# Designing a minibinder for a bacterial PqqD family protein

Target sequence: MKPSFLFRLTMDSQPNFKIQLTETLSLTEMDGRLVIFSKQTGDFFGLNESAGFFLKLLLENDFEKSLSLATKEFEVPEKVLRQDFLELIDELANKKLIKKIPL

Starting binder: MKIKEIAEKAYEKLLEEFKNGGYNKPFSIDKNGDVTIFNAGPDRYKEKELSDEEIKKLVDSIIKLYAEVLEEVLEEEEEEEEQ

Every structure and binding effect described here comes from computation, and none from experiment.

## Helix 2 and other contact sites

Q: Binder S61, in helix 2, rests against target M30. What does S61K do?

A: The mutant is a better predicted binder and becomes the best design so far. K61 keeps the M30 contact and adds a salt bridge to target D31. Lysine probably suits this site because its long carbon chain can lie against methionine while its charged tip reaches the aspartate.

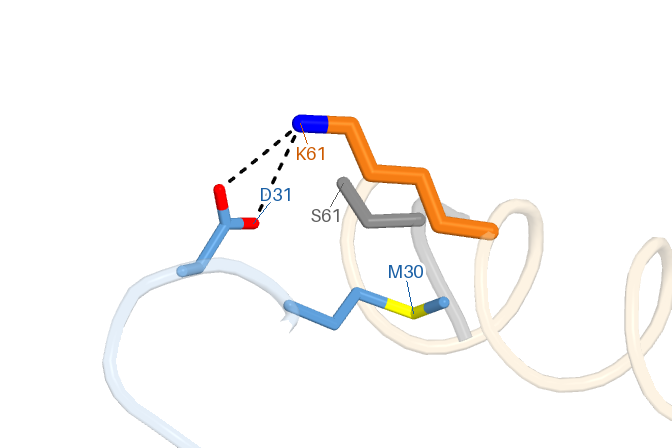
S61K beside target M30 and D31, with the old side chain gray, the new one orange and target residues blue. Here and below, any dashes link polar atoms that lie close in one sampled model; the text follows the consensus of the predictions, so the two can differ.

Q: Binder P26, in strand 1, touches target N48, and V69, in helix 2, packs against target F37 and F44. How does P26G+V69L fare?

A: Predicted binding is about the same, and neither change is kept. G26 only grazes the target, while L69 meets the same phenylalanines as valine did, suggesting that this patch accepts either hydrophobic side chain.

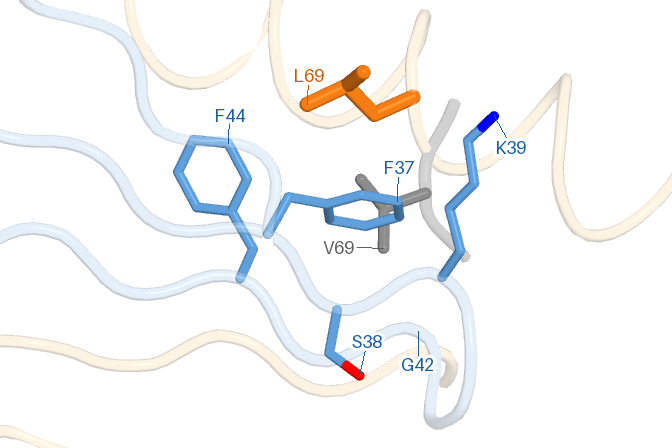
V69L among target F37, S38, K39, G42 and F44.

Q: Binder loop residue R44 has no stable target contact in the current model, and E72, in helix 2, forms a salt bridge with target K39. What follows from R44L+E72D?

A: This is a poorer predicted binder and is set aside. L44 touches target N48, but D72 loses the salt bridge, perhaps because aspartate is too short. Either change could be responsible.

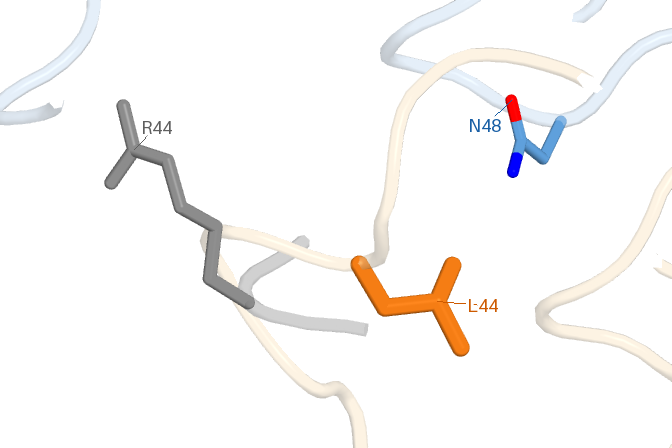
R44L near target N48, with the old binder laid onto the new pose.

## Strand 1 and sites around the fold

Q: In binder strand 1, F27 packs against target F44 and G46 and pairs its backbone with G46, while S28 touches target F45. L65, in helix 2, lies against target M30 and F44. What about F27D+S28T+L65Y?

A: The result is a far poorer predicted binder and is dropped. The complex cannot be modelled reliably, so the new contacts are unknown. A charge replacing an aromatic ring on a hydrophobic surface is a plausible cause, though the other changes may contribute.

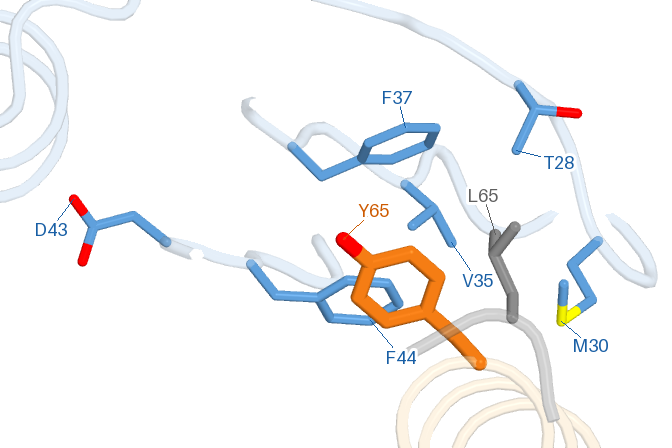
L65Y near target T28, M30, V35, F37 and F44, with the mutant laid onto the earlier design's pose.

Q: Binder loop residue G41 makes a backbone hydrogen bond to target D84. What happens with G41L?

A: The mutant is a comparable predicted binder, so glycine stays. L41 packs against target S50, A51, F54 and D84, but the backbone bond goes, and binder P42 loses touch with target S50 and F74. The gains and losses may cancel.

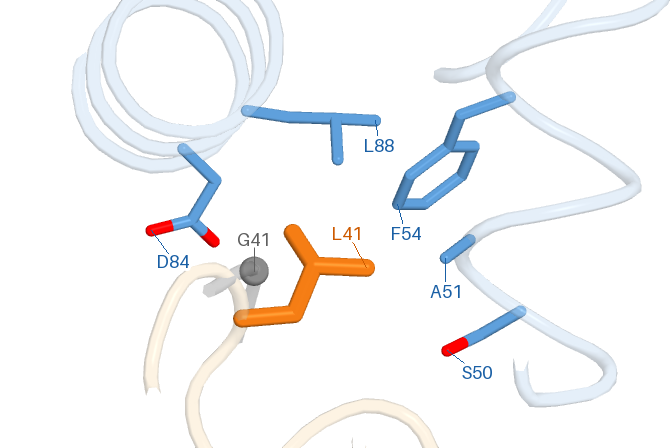
G41L with target S50, A51, F54, D84 and L88, the old binder laid onto the new pose.

Q: Binder F18, in helix 1, just brushes target R33. Does F18M matter?

A: Predicted binding is essentially unchanged, and the change is not kept. M18 makes no lasting target contact, consistent with a position at the fringe of the interface.

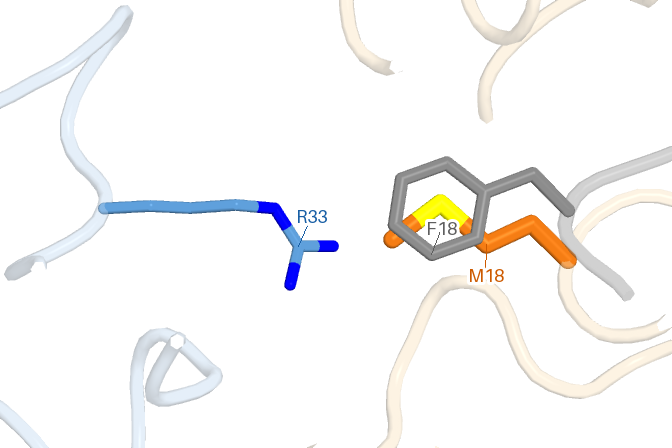
F18M near target R33.

Q: Binder V73, in helix 2, packs against target K39. What is the effect of V73N?

A: It gives a far poorer predicted binder, so valine remains. N73 touches target F37 and K39 and even hydrogen bonds to K39. However, binder E72 loses its salt bridge to that lysine, and binder V69 loses target F44. The new hydrogen bond apparently cannot make up for disturbing the neighbours.

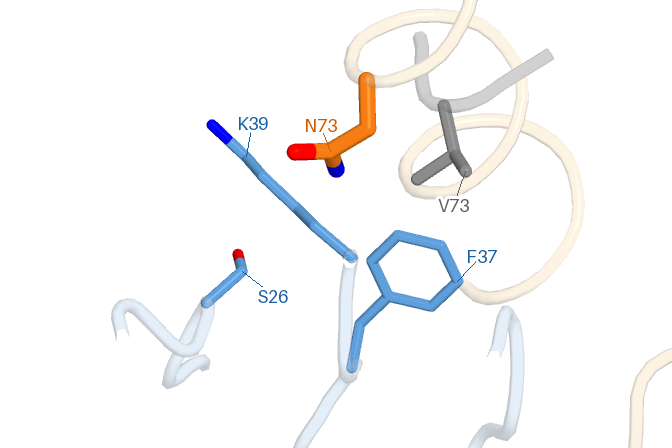
V73N with target S26, F37 and K39, the old binder laid onto the new pose.

Q: Binder I29, in strand 1, meets target F44 through both side-chain packing and backbone hydrogen bonding. How does I29E compare?

A: This mutant is a much poorer predicted binder and is discarded. No trustworthy bound arrangement emerges. Burying a carboxylate against phenylalanine is probably costly and may unsettle the strand pairing.

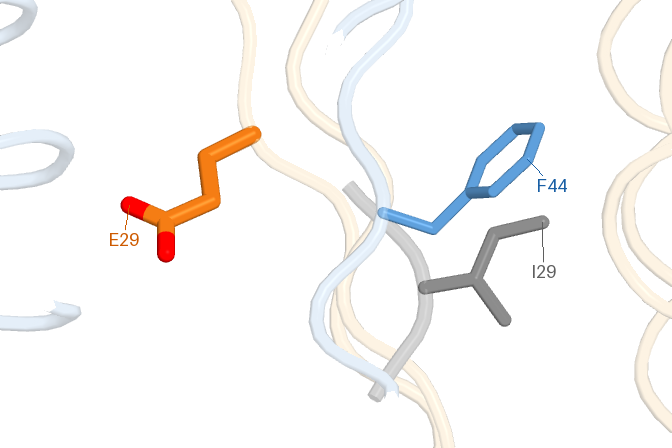
I29E beside target F44, with the mutant laid onto the earlier design's pose.

Q: Binder F27 covers target F44 and G46 and shares backbone hydrogen bonding with G46. What does F27Q do alone?

A: A far poorer predicted binder results, again with no reliable placement on the target, and F27 stays. Glutamine is uncharged, so the likely problem it shares with the earlier aspartate is the loss of a large hydrophobic ring.

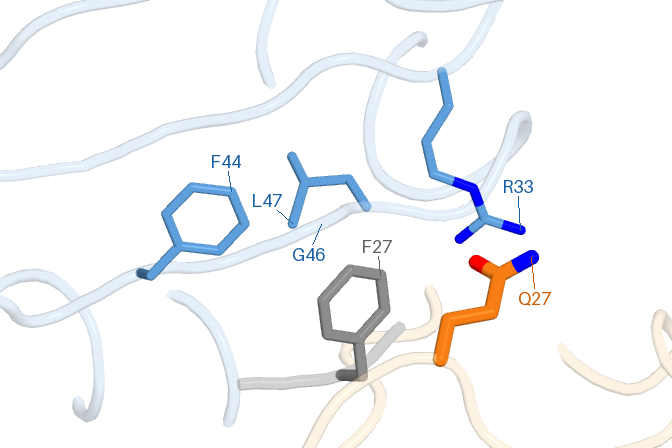
F27Q near target R33, F44, G46 and L47, with the mutant laid onto the earlier design's pose.

## The loops and their flanking positions

Q: Binder loop residues N24 and A40 each make a backbone hydrogen bond to target N48, which binder P26 also touches. What comes of N24R+P26G+A40P?

A: The mutant is a better predicted binder, and all three changes enter the best design so far. R24 keeps its backbone bond, G26 skims target G46 and L47, and P40 trades its bond for packing against target A51. Binder F27 also gains target F45, and binder F38 gains target K95. Proline may stiffen the loop while glycine lets the strand settle, but no change can be credited individually.

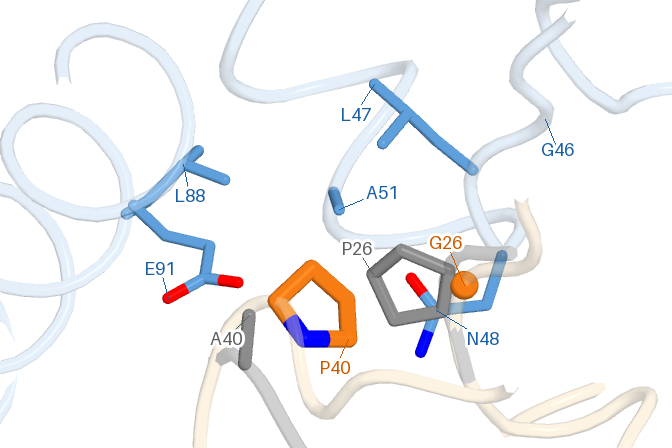
A40P and P26G near target G46, L47, N48 and A51, with the old binder laid onto the new pose.

Q: Binder G26 has little target contact, K61 lies against target M30 and forms a salt bridge with D31, and V73 packs against target K39, T41 and G42. How does G26T+K61W+V73Q perform?

A: It is a far poorer predicted binder and is not carried forward. T26 gains packing against target F45 and L47 and a hydrogen bond to the N48 backbone. But W61 keeps only M30, and Q73 scarcely reaches target F37 and K39. The lost salt bridge and another polar amide at position 73 are both plausible causes.

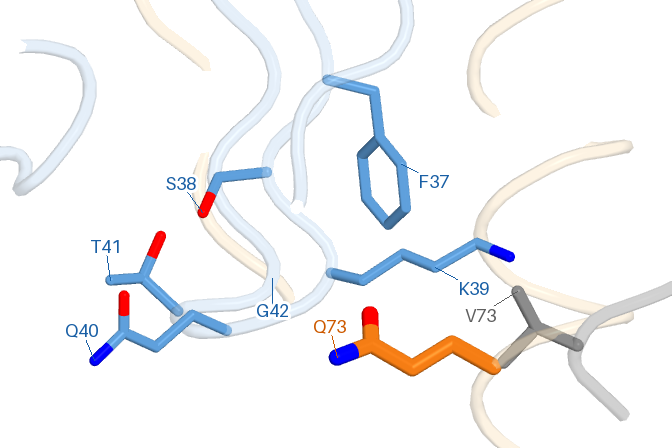
V73Q beside target F37, K39, Q40, T41 and G42.

Q: Binder G41 now has no stable target contact. Y45, in the same loop, packs against target S50, F54, F74, V76, L81 and D84 and hydrogen bonds to D84. What does G41L+Y45W do?

A: The pair makes a better predicted binder and becomes the best design so far. L41 covers target S50, A51 and F54. W45 lies against target F54, F74, V76 and L81, still hydrogen bonding to D84. Together they probably fill this largely hydrophobic pocket more fully. G41L alone made little difference earlier, but in a different background, so tryptophan cannot take sole credit.

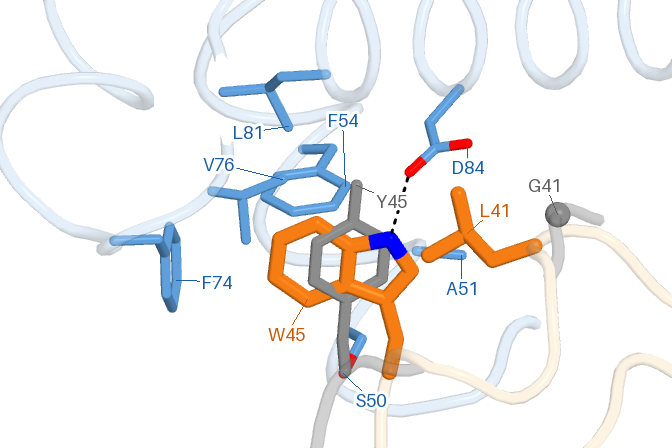
Y45W and G41L among target S50, A51, F54, F74, V76, L81 and D84.

Q: Binder W45 occupies that pocket, while loop residue L50 only grazes target R33. What about W45S+L50W?

A: This is a much poorer predicted binder, and both changes are dropped. S45 hydrogen bonds to target E49 and S50 instead of filling the pocket, and W50 finds no steady partner. Losing the large ring is the likelier cause, although it is not tested alone.

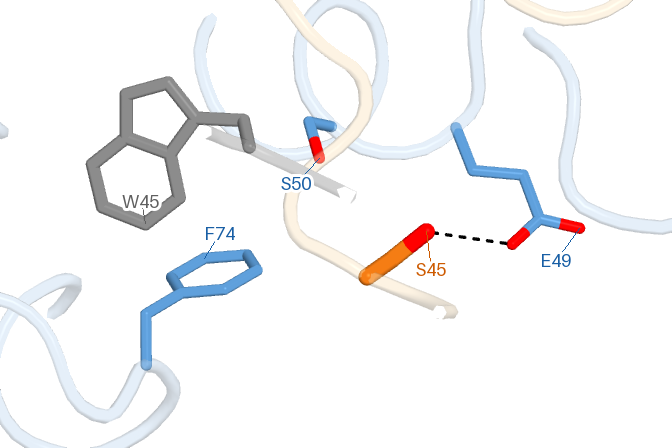
W45S near target E49, S50 and F74, with the old binder laid onto the new pose.

## Around target D43 and D84

Q: Binder D30, in strand 1, lightly touches target G42 and D43. What is the effect of D30H?

A: The mutant is an equivalent predicted binder, so D30 stays. H30 makes no stable target contact. Removing a negative charge near target D43 brings no evident gain, perhaps because the two hardly meet.

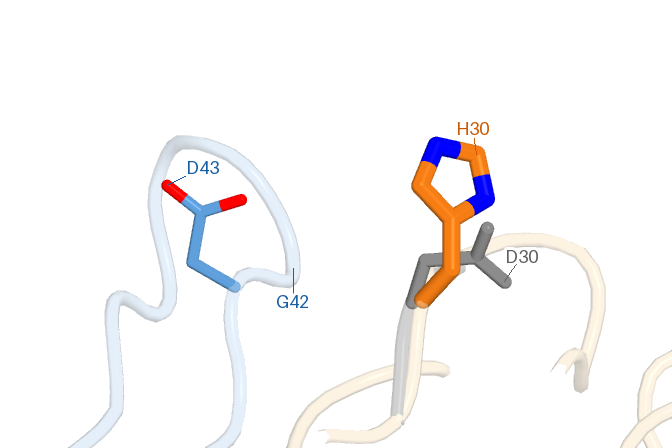
D30H near target G42 and D43.

Q: Binder loop residue P42 packs against target D84. What happens with P42V?

A: The change yields a far poorer predicted binder and is not kept. V42 barely reaches D84, binder W45 loses its hydrogen bond to that residue, and binder K25 and E47 lose theirs to target N48. Proline's rigid ring probably holds the loop in a shape that positions its neighbours.

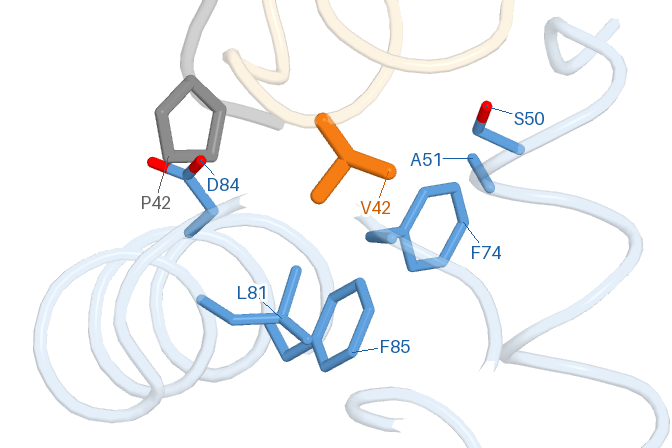
P42V near target S50, A51, F74, L81 and D84, with the old binder laid onto the new pose.

Q: Binder R44 now packs against target V80 and forms a salt bridge with D84. How does R44Q fare?

A: It is a poorer predicted binder, so arginine stays. Q44 hydrogen bonds to D84 but loses the charge pairing and the V80 contact. A long, positive side chain seems preferable, which also fits the earlier mutant containing R44L.

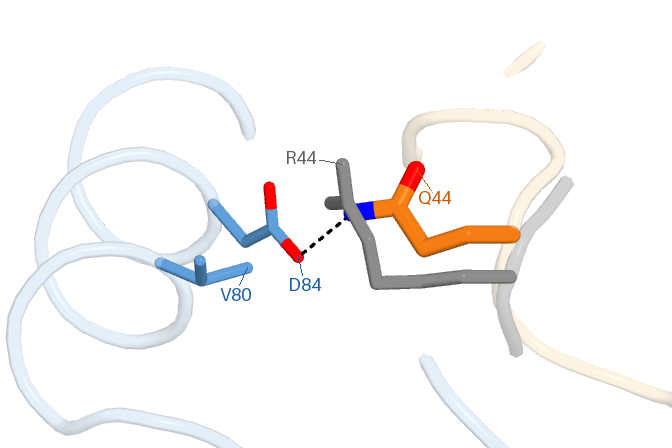
R44Q beside target V80 and D84.

## What the target wants from a binder

The overall best design carries N24R+P26G+A40P+G41L+Y45W+S61K. It is a far better predicted binder than the start, with a confidently modelled interface.

Final binder: MKIKEIAEKAYEKLLEEFKNGGYRKGFSIDKNGDVTIFNPLPDRWKEKELSDEEIKKLVDKIIKLYAEVLEEVLEEEEEEEEQ

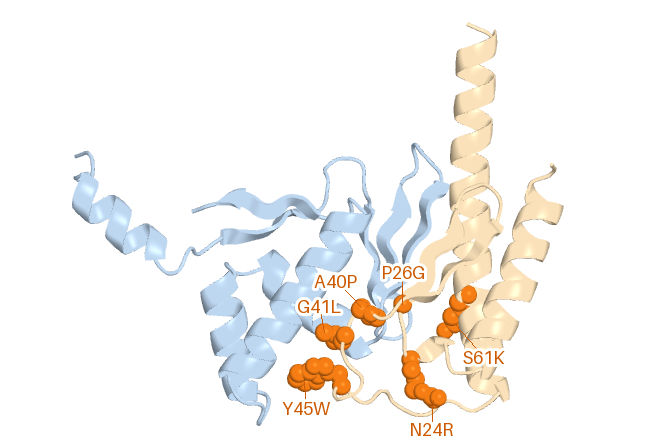
The whole final complex, with the target pale blue, the binder pale orange and side chains that differ from the start as orange spheres.

The predictions favor a binder strand that pairs with the backbone of target F44 and G46, with an aromatic ring at binder position 27 and a hydrophobic side chain at 29. Helix 2 extends this nonpolar surface, with binder L65 and Y66 on target F44 and V69 on target F37.

At the pocket formed by target F54, F74, V76 and L81, they favor a large aromatic at binder position 45 that can also hydrogen bond to target D84, best of all tryptophan with L41 alongside. Binder P42 appears to shape this loop, while R24, G26 and P40 are supported only as a group.

Around the edges, the models favor long side chains of complementary charge: binder K61 for target D31, R44 for target D84 and, less certainly, E72 for target K39. The changes tried at binder positions 18 and 30 matter little.

The predictions argue against polar replacements at binder positions 27, 29 and 73, valine in place of P42, and probably a small side chain at 45. New hydrogen bonds do not appear to compensate for lost hydrophobic packing or salt bridges.